# A helical minibinder on the strands of a DUF503 protein

A long, positively charged arginine stands out among the mostly smaller side chains at a site on the strands of our target, a DUF503 domain-containing protein from Actinomycetota. All structures and binding effects described here are inferred by computation, not measured.

Target sequence: MLVALERFDLRIPGCGSLKEKRHVVKTLTAAIRQKFNVSVAEVDHHDLWQRTTLGVSVVATDGYHAKRVLHEVEKLVDRWGEVEIIEAELSIHSPDD

Starting binder, an 84-residue minibinder: GLEELMEELKKEMKEEIKDEDFPEFFEELIKELKEDEGEASEEERRKRLVQRLAIVLLYVEQKRRSSSSARRQRSLMRRQLRRQ

The predicted pose of the binder on its target:
Amino acid sequence: MLVALERFDLRIPGCGSLKEKRHVVKTLTAAIRQKFNVSVAEVDHHDLWQRTTLGVSVVATDGYHAKRVLHEVEKLVDRWGEVEIIEAELSIHSPDD
Amino acid sequence: GLEELMEELKKEMKEEIKDEDFPEFFEELIKELKEDEGEASEEERRKRLVQRLAIVLLYVEQKRRSSSSARRQRSLMRRQLRRQ
Repeated sequence: MLVALERFDLRIPGCGSLKEKRHVVKTLTAAIRQKFNVSVAEVDHHDLWQRTTLGVSVVATDGYHAKRVLHEVEKLVDRWGEVEIIEAELSIHSPDD
Repeated sequence: GLEELMEELKKEMKEEIKDEDFPEFFEELIKELKEDEGEASEEERRKRLVQRLAIVLLYVEQKRRSSSSARRQRSLMRRQLRRQ
């Protein structure tokens, strides 16, 4: 069993309030959860209007499948017109080590 | 077992990261797992738990990076502004 984890550091250009930012993040994370069998949450920059960091995780029996799922998540995020990817960092973890 | 591990992890991270929002973030993630018990298989519940714990660890790492990075960025920005 493997855990694939991806960190998305995102910019939300043109966002003018924290309320607007929260709506963008909620809508994006809901879309990710709806489309993929993954866990997702905002893990940084909760108080900034034009920044957010999302964590996305998936468990799989092999790393190839896990990476493919996160690649599809990355495509969804990349096409999401309200955000820009500053950085995406993927890592693989084994509970056994 | 698992409940003790979760409590130990929560306690250690609370002291290390000094983030007043962390306990609420952690509790919300764990609460979702309890609500799934009556629906999902035991294997699926274990997978979801592992996924949520990975996000908790990412949260902790981000707080460390963000704090360090933010301080460094502010220092660099102030130096650049003075040069302008």

The binder initially lays helix 3 across the strands. Its Gln51 hydrogen-bonds to target Ser39 and, through backbone contacts, to target Ser57 and Val59. Binder Ile55 and Leu58 pack alongside, the latter reaching the arginine, target Arg7, while binder Gln62 and Lys63 engage target Asp44.

All edits are in the binder. Each variant is built on and compared with the template, the best design so far.

## Helix 3 near target Val59 and Ser39

According to the prediction, p.Lys47Ile + p.Arg78Tyr binds better than the starting design, and it becomes the template. Ile47 packs against target Val59 as lysine did, plausibly offering a better hydrophobic match. Position 78, in helix 4, has no stable contact before or after, so the credit cannot be assigned.

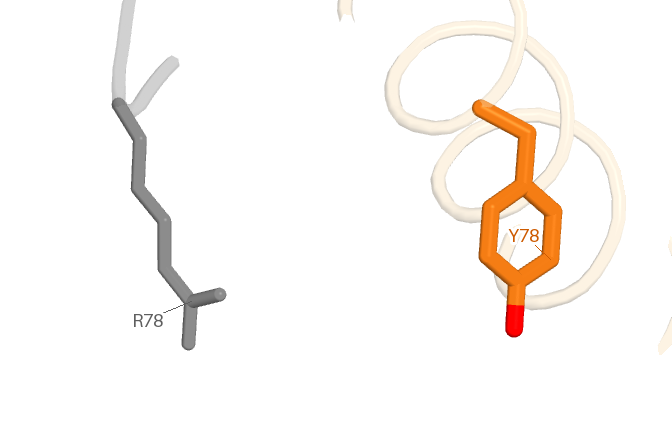
p.Arg78Tyr, with no target residue near enough to draw; close-ups show old side chains in gray, new ones in orange and target residues in blue. Here and below, any dashes link polar atoms that lie close in one sampled model; some don't hold up in repeat predictions, and the text doesn't count them.

Under p.Gln51Glu + p.Arg52Thr + p.Ala54Val, predicted binding is far worse. Glu51 rests against target Ser39 but lacks glutamine's hydrogen bonds. Thr52 packs on target Ala41, and Val54 loses alanine's contact with target Leu5. The helix may sit differently, though any of the edits could be responsible.

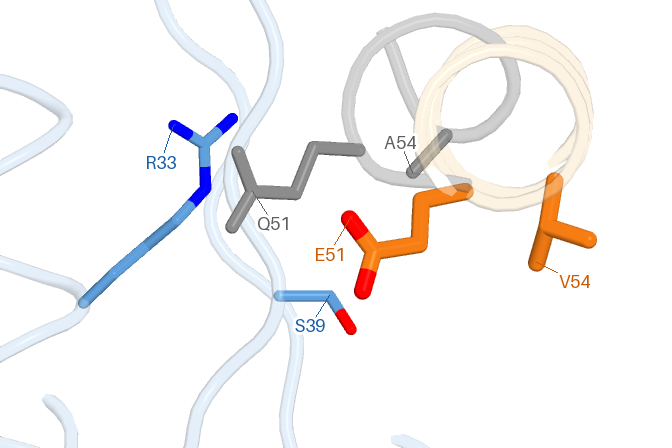
p.Gln51Glu and p.Ala54Val with target Arg33 and Ser39.

The combination p.Gln51Asp + p.Leu58Met + p.Gln62Glu is expected to lower affinity sharply. No reliable complex emerges, so explanations are tentative: aspartate may be too short for glutamine's bonds, and Glu62 puts a negative charge where the template contacts target Asp44.

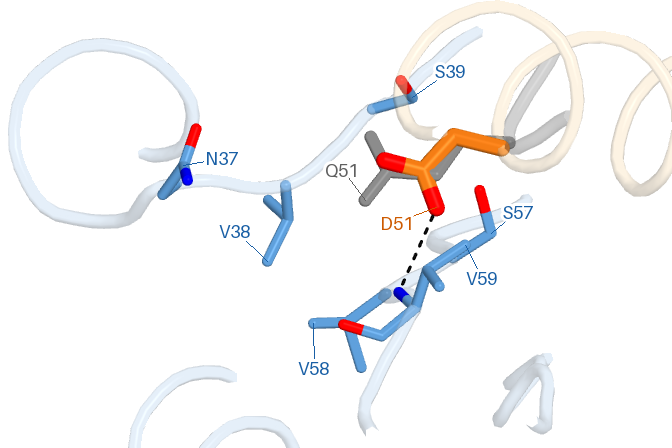
p.Gln51Asp with target Asn37 to Ser39 and Ser57 to Val59.

Relative to the template, p.Gln51Ile + p.Tyr59Leu + p.Arg65Lys is likely very detrimental to binding. Again the binder cannot be placed with confidence. Isoleucine has no side-chain hydrogen-bonding group, and Leu59 replaces a ring that packed on target Val43 and His46.

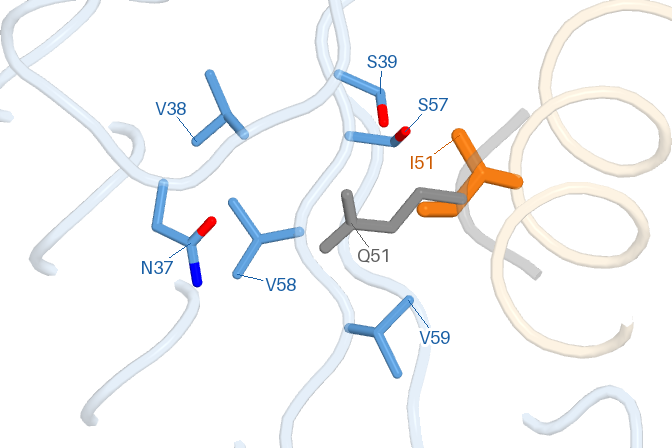
p.Gln51Ile with target Asn37 to Ser39 and Ser57 to Val59.

The p.Gln51Leu + p.Arg52Gln + p.Leu58Met + p.Lys63Glu variant is predicted to bind far worse. Its placement is also uncertain. Besides making position 51 nonpolar, it reverses the charge that formed a salt bridge with target Asp44.

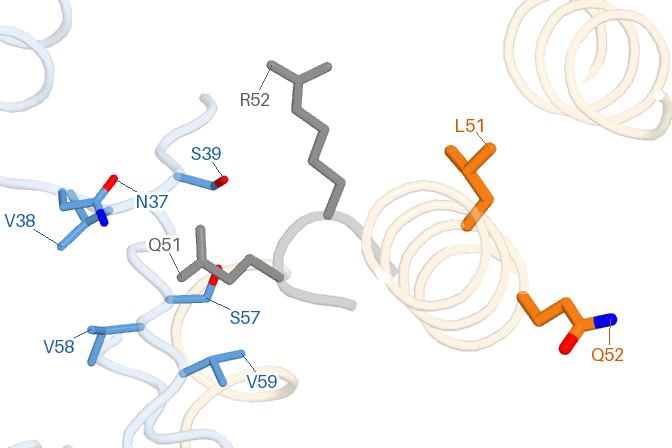
p.Gln51Leu and p.Arg52Gln with target Asn37 to Ser39 and Ser57 to Val59.

According to the prediction, p.Val50Ile + p.Gln51Phe + p.Tyr59Met binds much less well than the template. No dependable arrangement is found. Ile50 adds bulk beside target Val59, Met59 removes a ring, and Phe51 faces polar groups it cannot satisfy. Hydrophobic residues seem ill-suited to position 51, although none is tested alone.

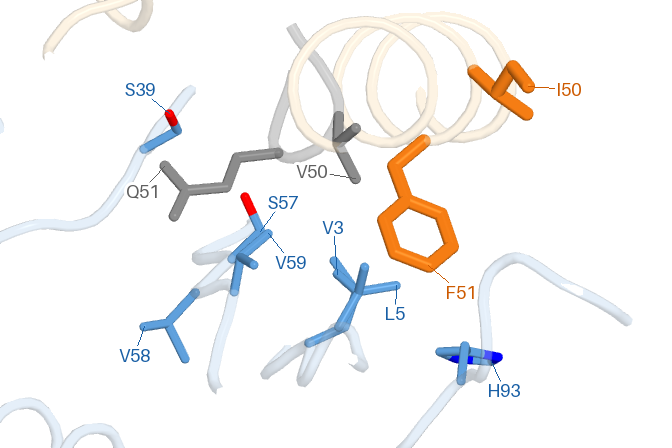
p.Gln51Phe and p.Val50Ile with target Val3, Leu5, Ser39, Ser57 to Val59 and His93.

Under p.Gln51Glu + p.Lys63Arg + p.Gln73Ala, computed binding is better, and the template takes all three edits. This time Glu51, which matches glutamine in length, preserves the hydrogen bonds. Its earlier setback therefore probably involved the accompanying edits at 52 and 54. Arg63 keeps the salt bridge to target Asp44 and adds a bond to the backbone of target Val43. Position 73 makes no lasting contact, while binder Glu32 gains a salt bridge to target Arg33.

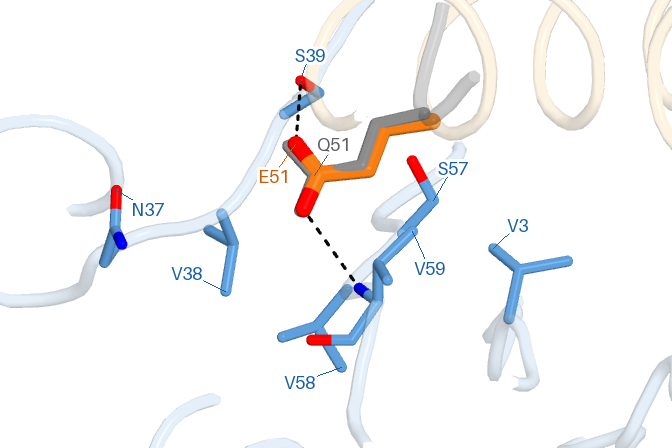
p.Gln51Glu with target Val3, Asn37 to Ser39 and Ser57 to Val59.

## The sheet around target Gly55

The set p.Asp19Gly + p.Ala54Gly + p.Ile55Leu + p.Tyr78Leu is expected to raise affinity, and is carried forward. Leu55 keeps isoleucine's contacts with target Ser39, Val40, Gly55 and Ser57 and adds Val56. Because the target's glycine has no side chain, leucine may settle closely onto the sheet there. Binder Gly54 only grazes the target, and Gly19 stays clear. Tyr78 lies against target Ser94 and Pro95 in this template; Leu78 reaches His93 too. Binder Asp21 and Arg74 gain hydrogen bonds to target His46 and His93, respectively.

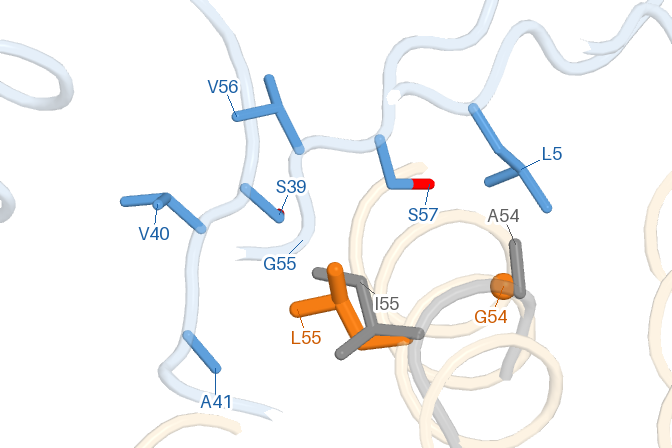
p.Ile55Leu and p.Ala54Gly with target Leu5, Ser39 to Ala41 and Gly55 to Ser57.

Compared with the template, p.Arg48Gln + p.Leu55Val is likely highly detrimental to binding. Gln48 loses arginine's hydrogen bond to target Asn37. Val55 retains only target Ser39 among leucine's partners, suggesting that it is too short to fill the space.

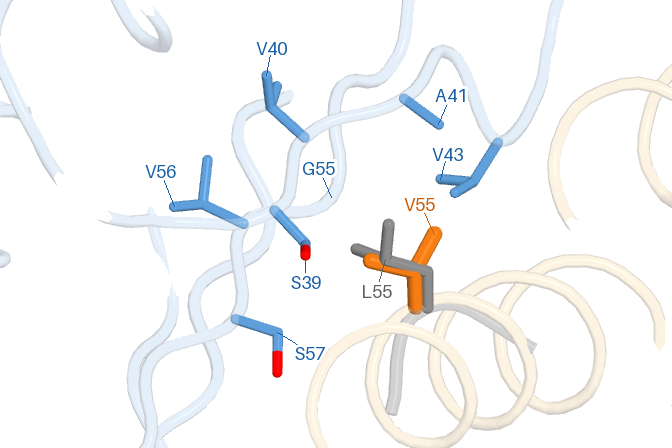
p.Leu55Val with target Ser39 to Ala41, Val43 and Gly55 to Ser57.

The p.Leu58Ile + p.Tyr59Asp + p.Arg82Asn variant is modelled as binding far worse. Ile58 keeps target Leu5 and Gly55 and adds Arg7, and Asn82 still packs on target Pro95. Asp59, however, scarcely reaches target Val43, and binder Asp21 loses target His46. Trading an aromatic ring for a small charge on a hydrophobic patch is a plausible cause.

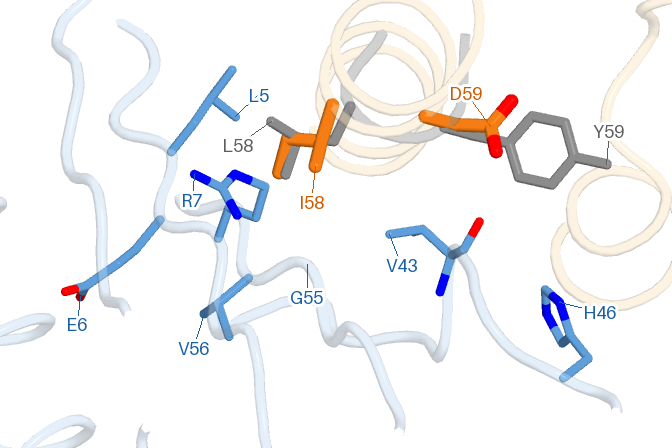
p.Leu58Ile and p.Tyr59Asp with target Leu5 to Arg7, Val43, His46, Gly55 and Val56.

## The rim and the flanks of helix 3

According to the prediction, p.Glu61Thr + p.Ser69Ala + p.Gln84Val binds better, so it becomes the template. None of these positions had a stable contact, and now only Val84 brushes target Met1. Binder Gln62 gains packing against target Arg7, but the contacts do little to explain the improvement.

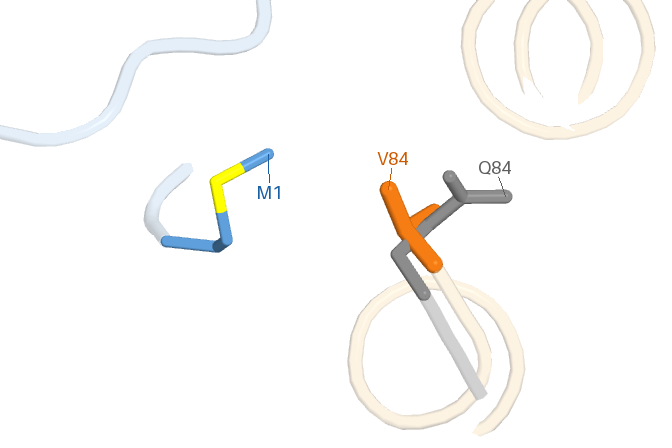
p.Gln84Val with target Met1.

Under p.Val50Arg + p.Leu55Tyr + p.Leu81Glu, predicted binding is much worse. The complex cannot be modelled reliably. Tyrosine may overfill position 55, while charges replace Val50, which packed on target Val59, and Leu81, which covered target Met1, Leu2, Val3, Val59 and Pro95.

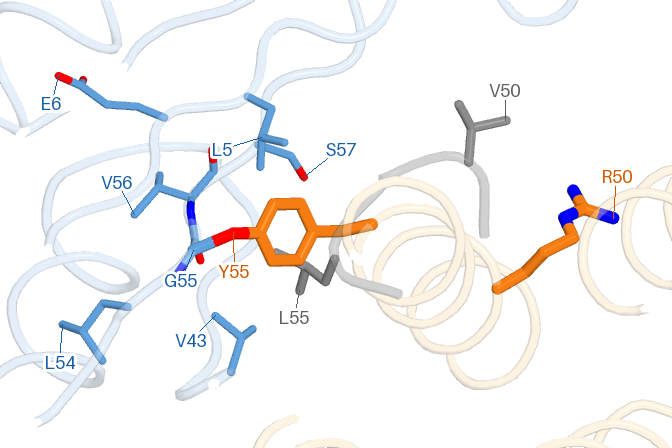
p.Leu55Tyr and p.Val50Arg with target Leu5, Glu6, Val43 and Leu54 to Ser57.

The combination p.Ile47Met + p.Arg48Tyr + p.Arg52Ser is expected to lower affinity. Met47 still packs on target Val59, but Tyr48 gives up the bond to target Asn37, and Ser52 loses a faint contact with target Ser39. Farther along, binder Gln62 releases target Arg7, hinting at a shifted helix.

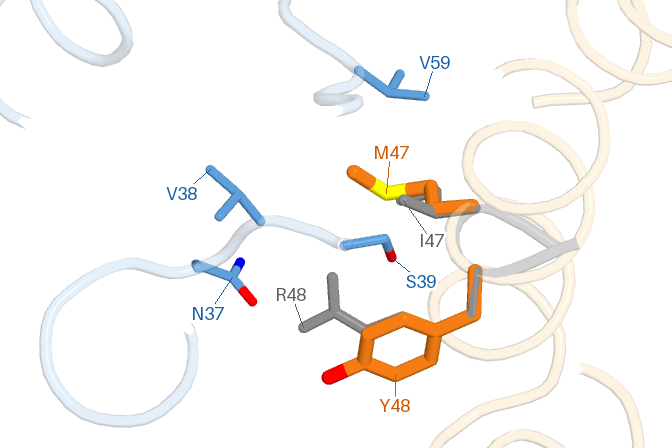
p.Arg48Tyr and p.Ile47Met with target Asn37 to Ser39 and Val59.

Relative to the template, p.Phe25Tyr + p.Glu32Lys + p.Arg52Ala is likely very harmful to binding. In helix 2, Tyr25 packs on target Ala41, whereas phenylalanine met Val43. Lys32 loses a slight contact with target Arg33, which may repel it, and Ala52 no longer grazes target Ser39. Every variant replacing binder Arg52 has fared worse, so it may matter despite its light contact.

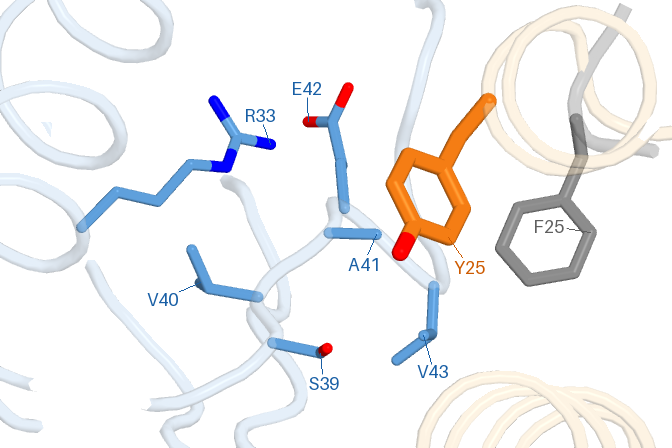
p.Phe25Tyr with target Arg33 and Ser39 to Val43.

The p.Val50Ile + p.Val84Asn variant is predicted to bind worse. Ile50 still touches target Val59, but binder Leu81 no longer does, perhaps because the extra methyl group crowds it out. Asn84 also loses the light touch on target Met1.

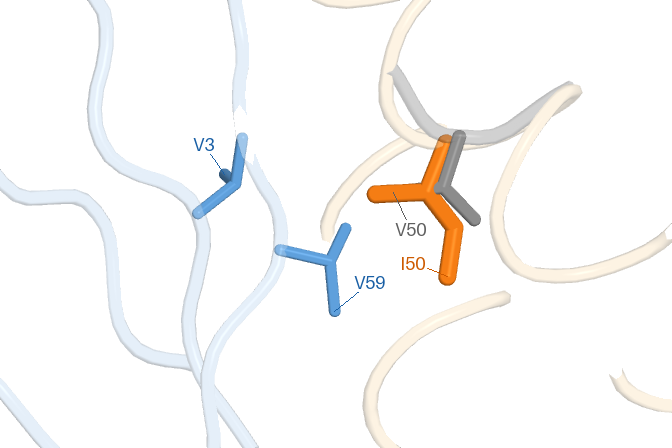
p.Val50Ile with target Val3 and Val59.

## Polar partners and helix 4

According to the prediction, p.Ile47Thr + p.Leu57His + p.Gln62Glu + p.Met77Leu binds far worse than the template. Glu62 forms a salt bridge with target Arg7 but also lies near the like charge of target Asp44; neutral glutamine hydrogen-bonded to both. His57 largely loses leucine's packing on target Leu5. Thr47 and Leu77 keep their predecessors' partners.

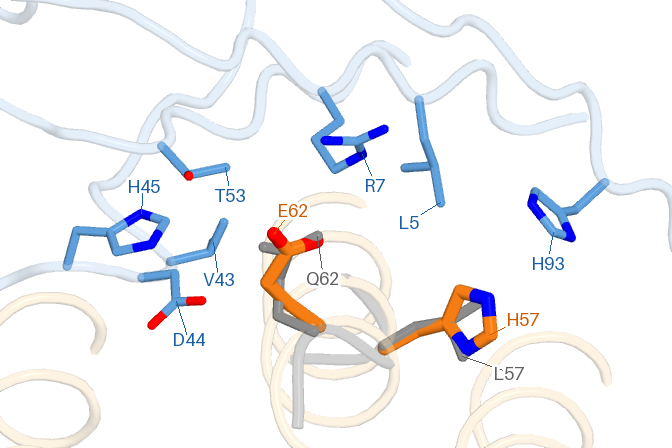
p.Gln62Glu and p.Leu57His with target Leu5, Arg7, Val43 to His45, Thr53 and His93.

Under p.Arg48Gly + p.Arg63Gln, predicted binding is essentially unaffected, and the template stays. The arginines' bonds to target Asn37, Val43 and Asp44 disappear, as does binder Gln62's contact with target Arg7. These links thus appear dispensable, perhaps because water substitutes for them. That points to Val55 as the main liability in p.Arg48Gln + p.Leu55Val.

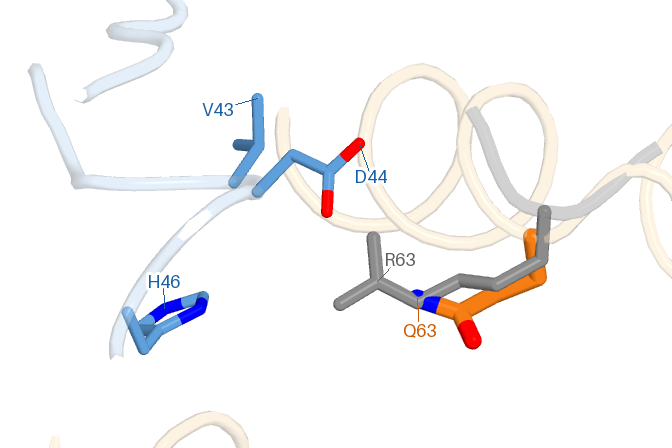
p.Arg63Gln with target Val43, Asp44 and His46.

The set p.Asp21Glu + p.Glu51Asp + p.Leu57Val + p.Leu81Phe is expected to lower affinity greatly. The shorter Asp51 keeps the backbone bonds but loses glutamate's packing and its bond to target Ser39. Glu21 lets go of target His46, Phe81 loses target Val3, and Val57 retains target Leu5. The damage may be cumulative.

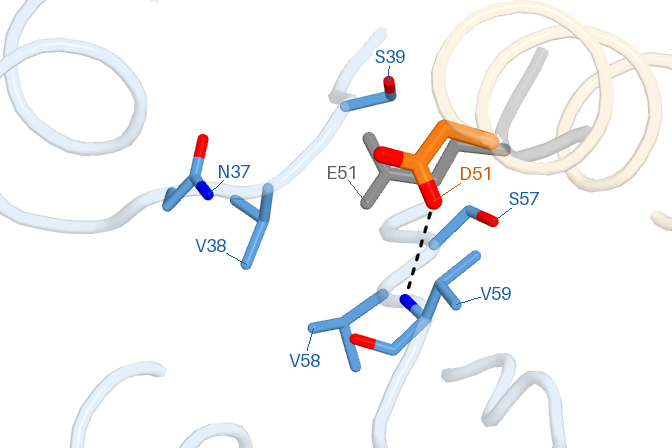
p.Glu51Asp with target Asn37 to Ser39 and Ser57 to Val59.

Compared with the template, p.Glu32Tyr + p.Leu55Gln + p.Leu81Tyr is likely strongly detrimental to binding. No trustworthy complex results. Tyr32 removes a charge near target Arg33, while Gln55 and Tyr81 bring polar groups to positions where leucines packed extensively, which may be costly to bury.

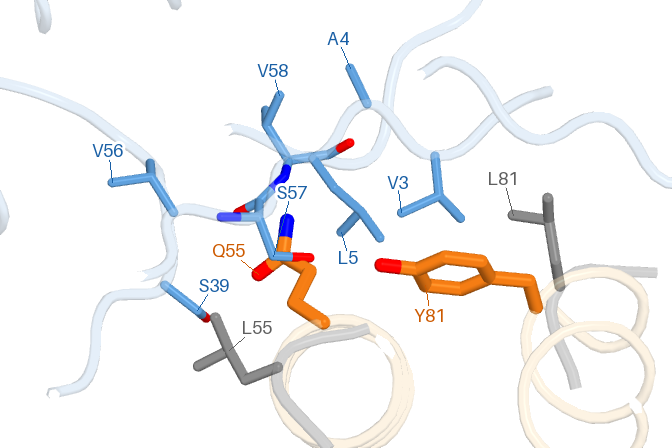
p.Leu55Gln and p.Leu81Tyr with target Val3 to Leu5, Ser39 and Val56 to Val58.

## The whole interface

The best design is the template established by p.Glu61Thr + p.Ser69Ala + p.Gln84Val. It is predicted to bind far better than the start, with a confidently modelled interface.

Final binder: GLEELMEELKKEMKEEIKGEDFPEFFEELIKELKEDEGEASEEERRIRLVERLGLVLLYVTQRRRSSSAARRARSLMLRQLRRV

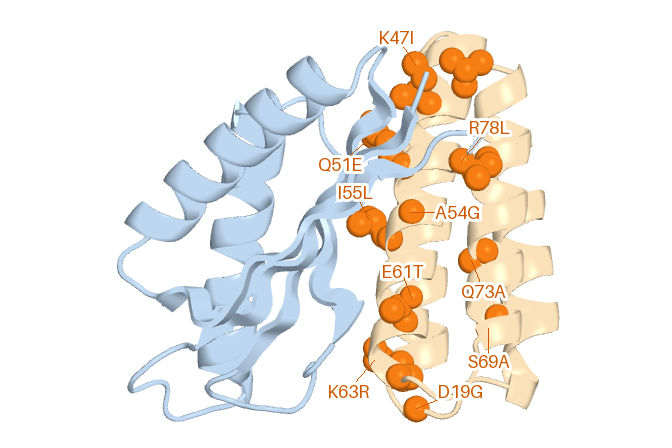
The final complex, with the target pale blue, the binder pale orange and side chains that differ from the start as orange spheres.

Because edits always come in groups, preferences at single positions remain inferences. The predictions favor glutamate or glutamine at binder position 51, long and polar enough to engage target Ser39 and the neighboring strand. They favor leucine at 55, over target Gly55, and at 81, against the target's N-terminal residues and Val59. Binder Ile47 and Val50 supply further hydrophobic cover for target Val59, Leu57 and Leu58 for target Leu5, and Phe25 and Tyr59 for target Val43. Binder Met77 and Leu78 extend the packing to target His93. Neutral Gln62 suits the space between target Arg7 and Asp44, whereas binder Arg48 and Arg63 appear optional.

The predictions disfavor short or hydrophobic residues at binder position 51; smaller, aromatic or polar residues at 55; and charges at the packing positions 50, 59 and 81. They also argue for caution in replacing Arg52 or placing an acid beside target Asp44.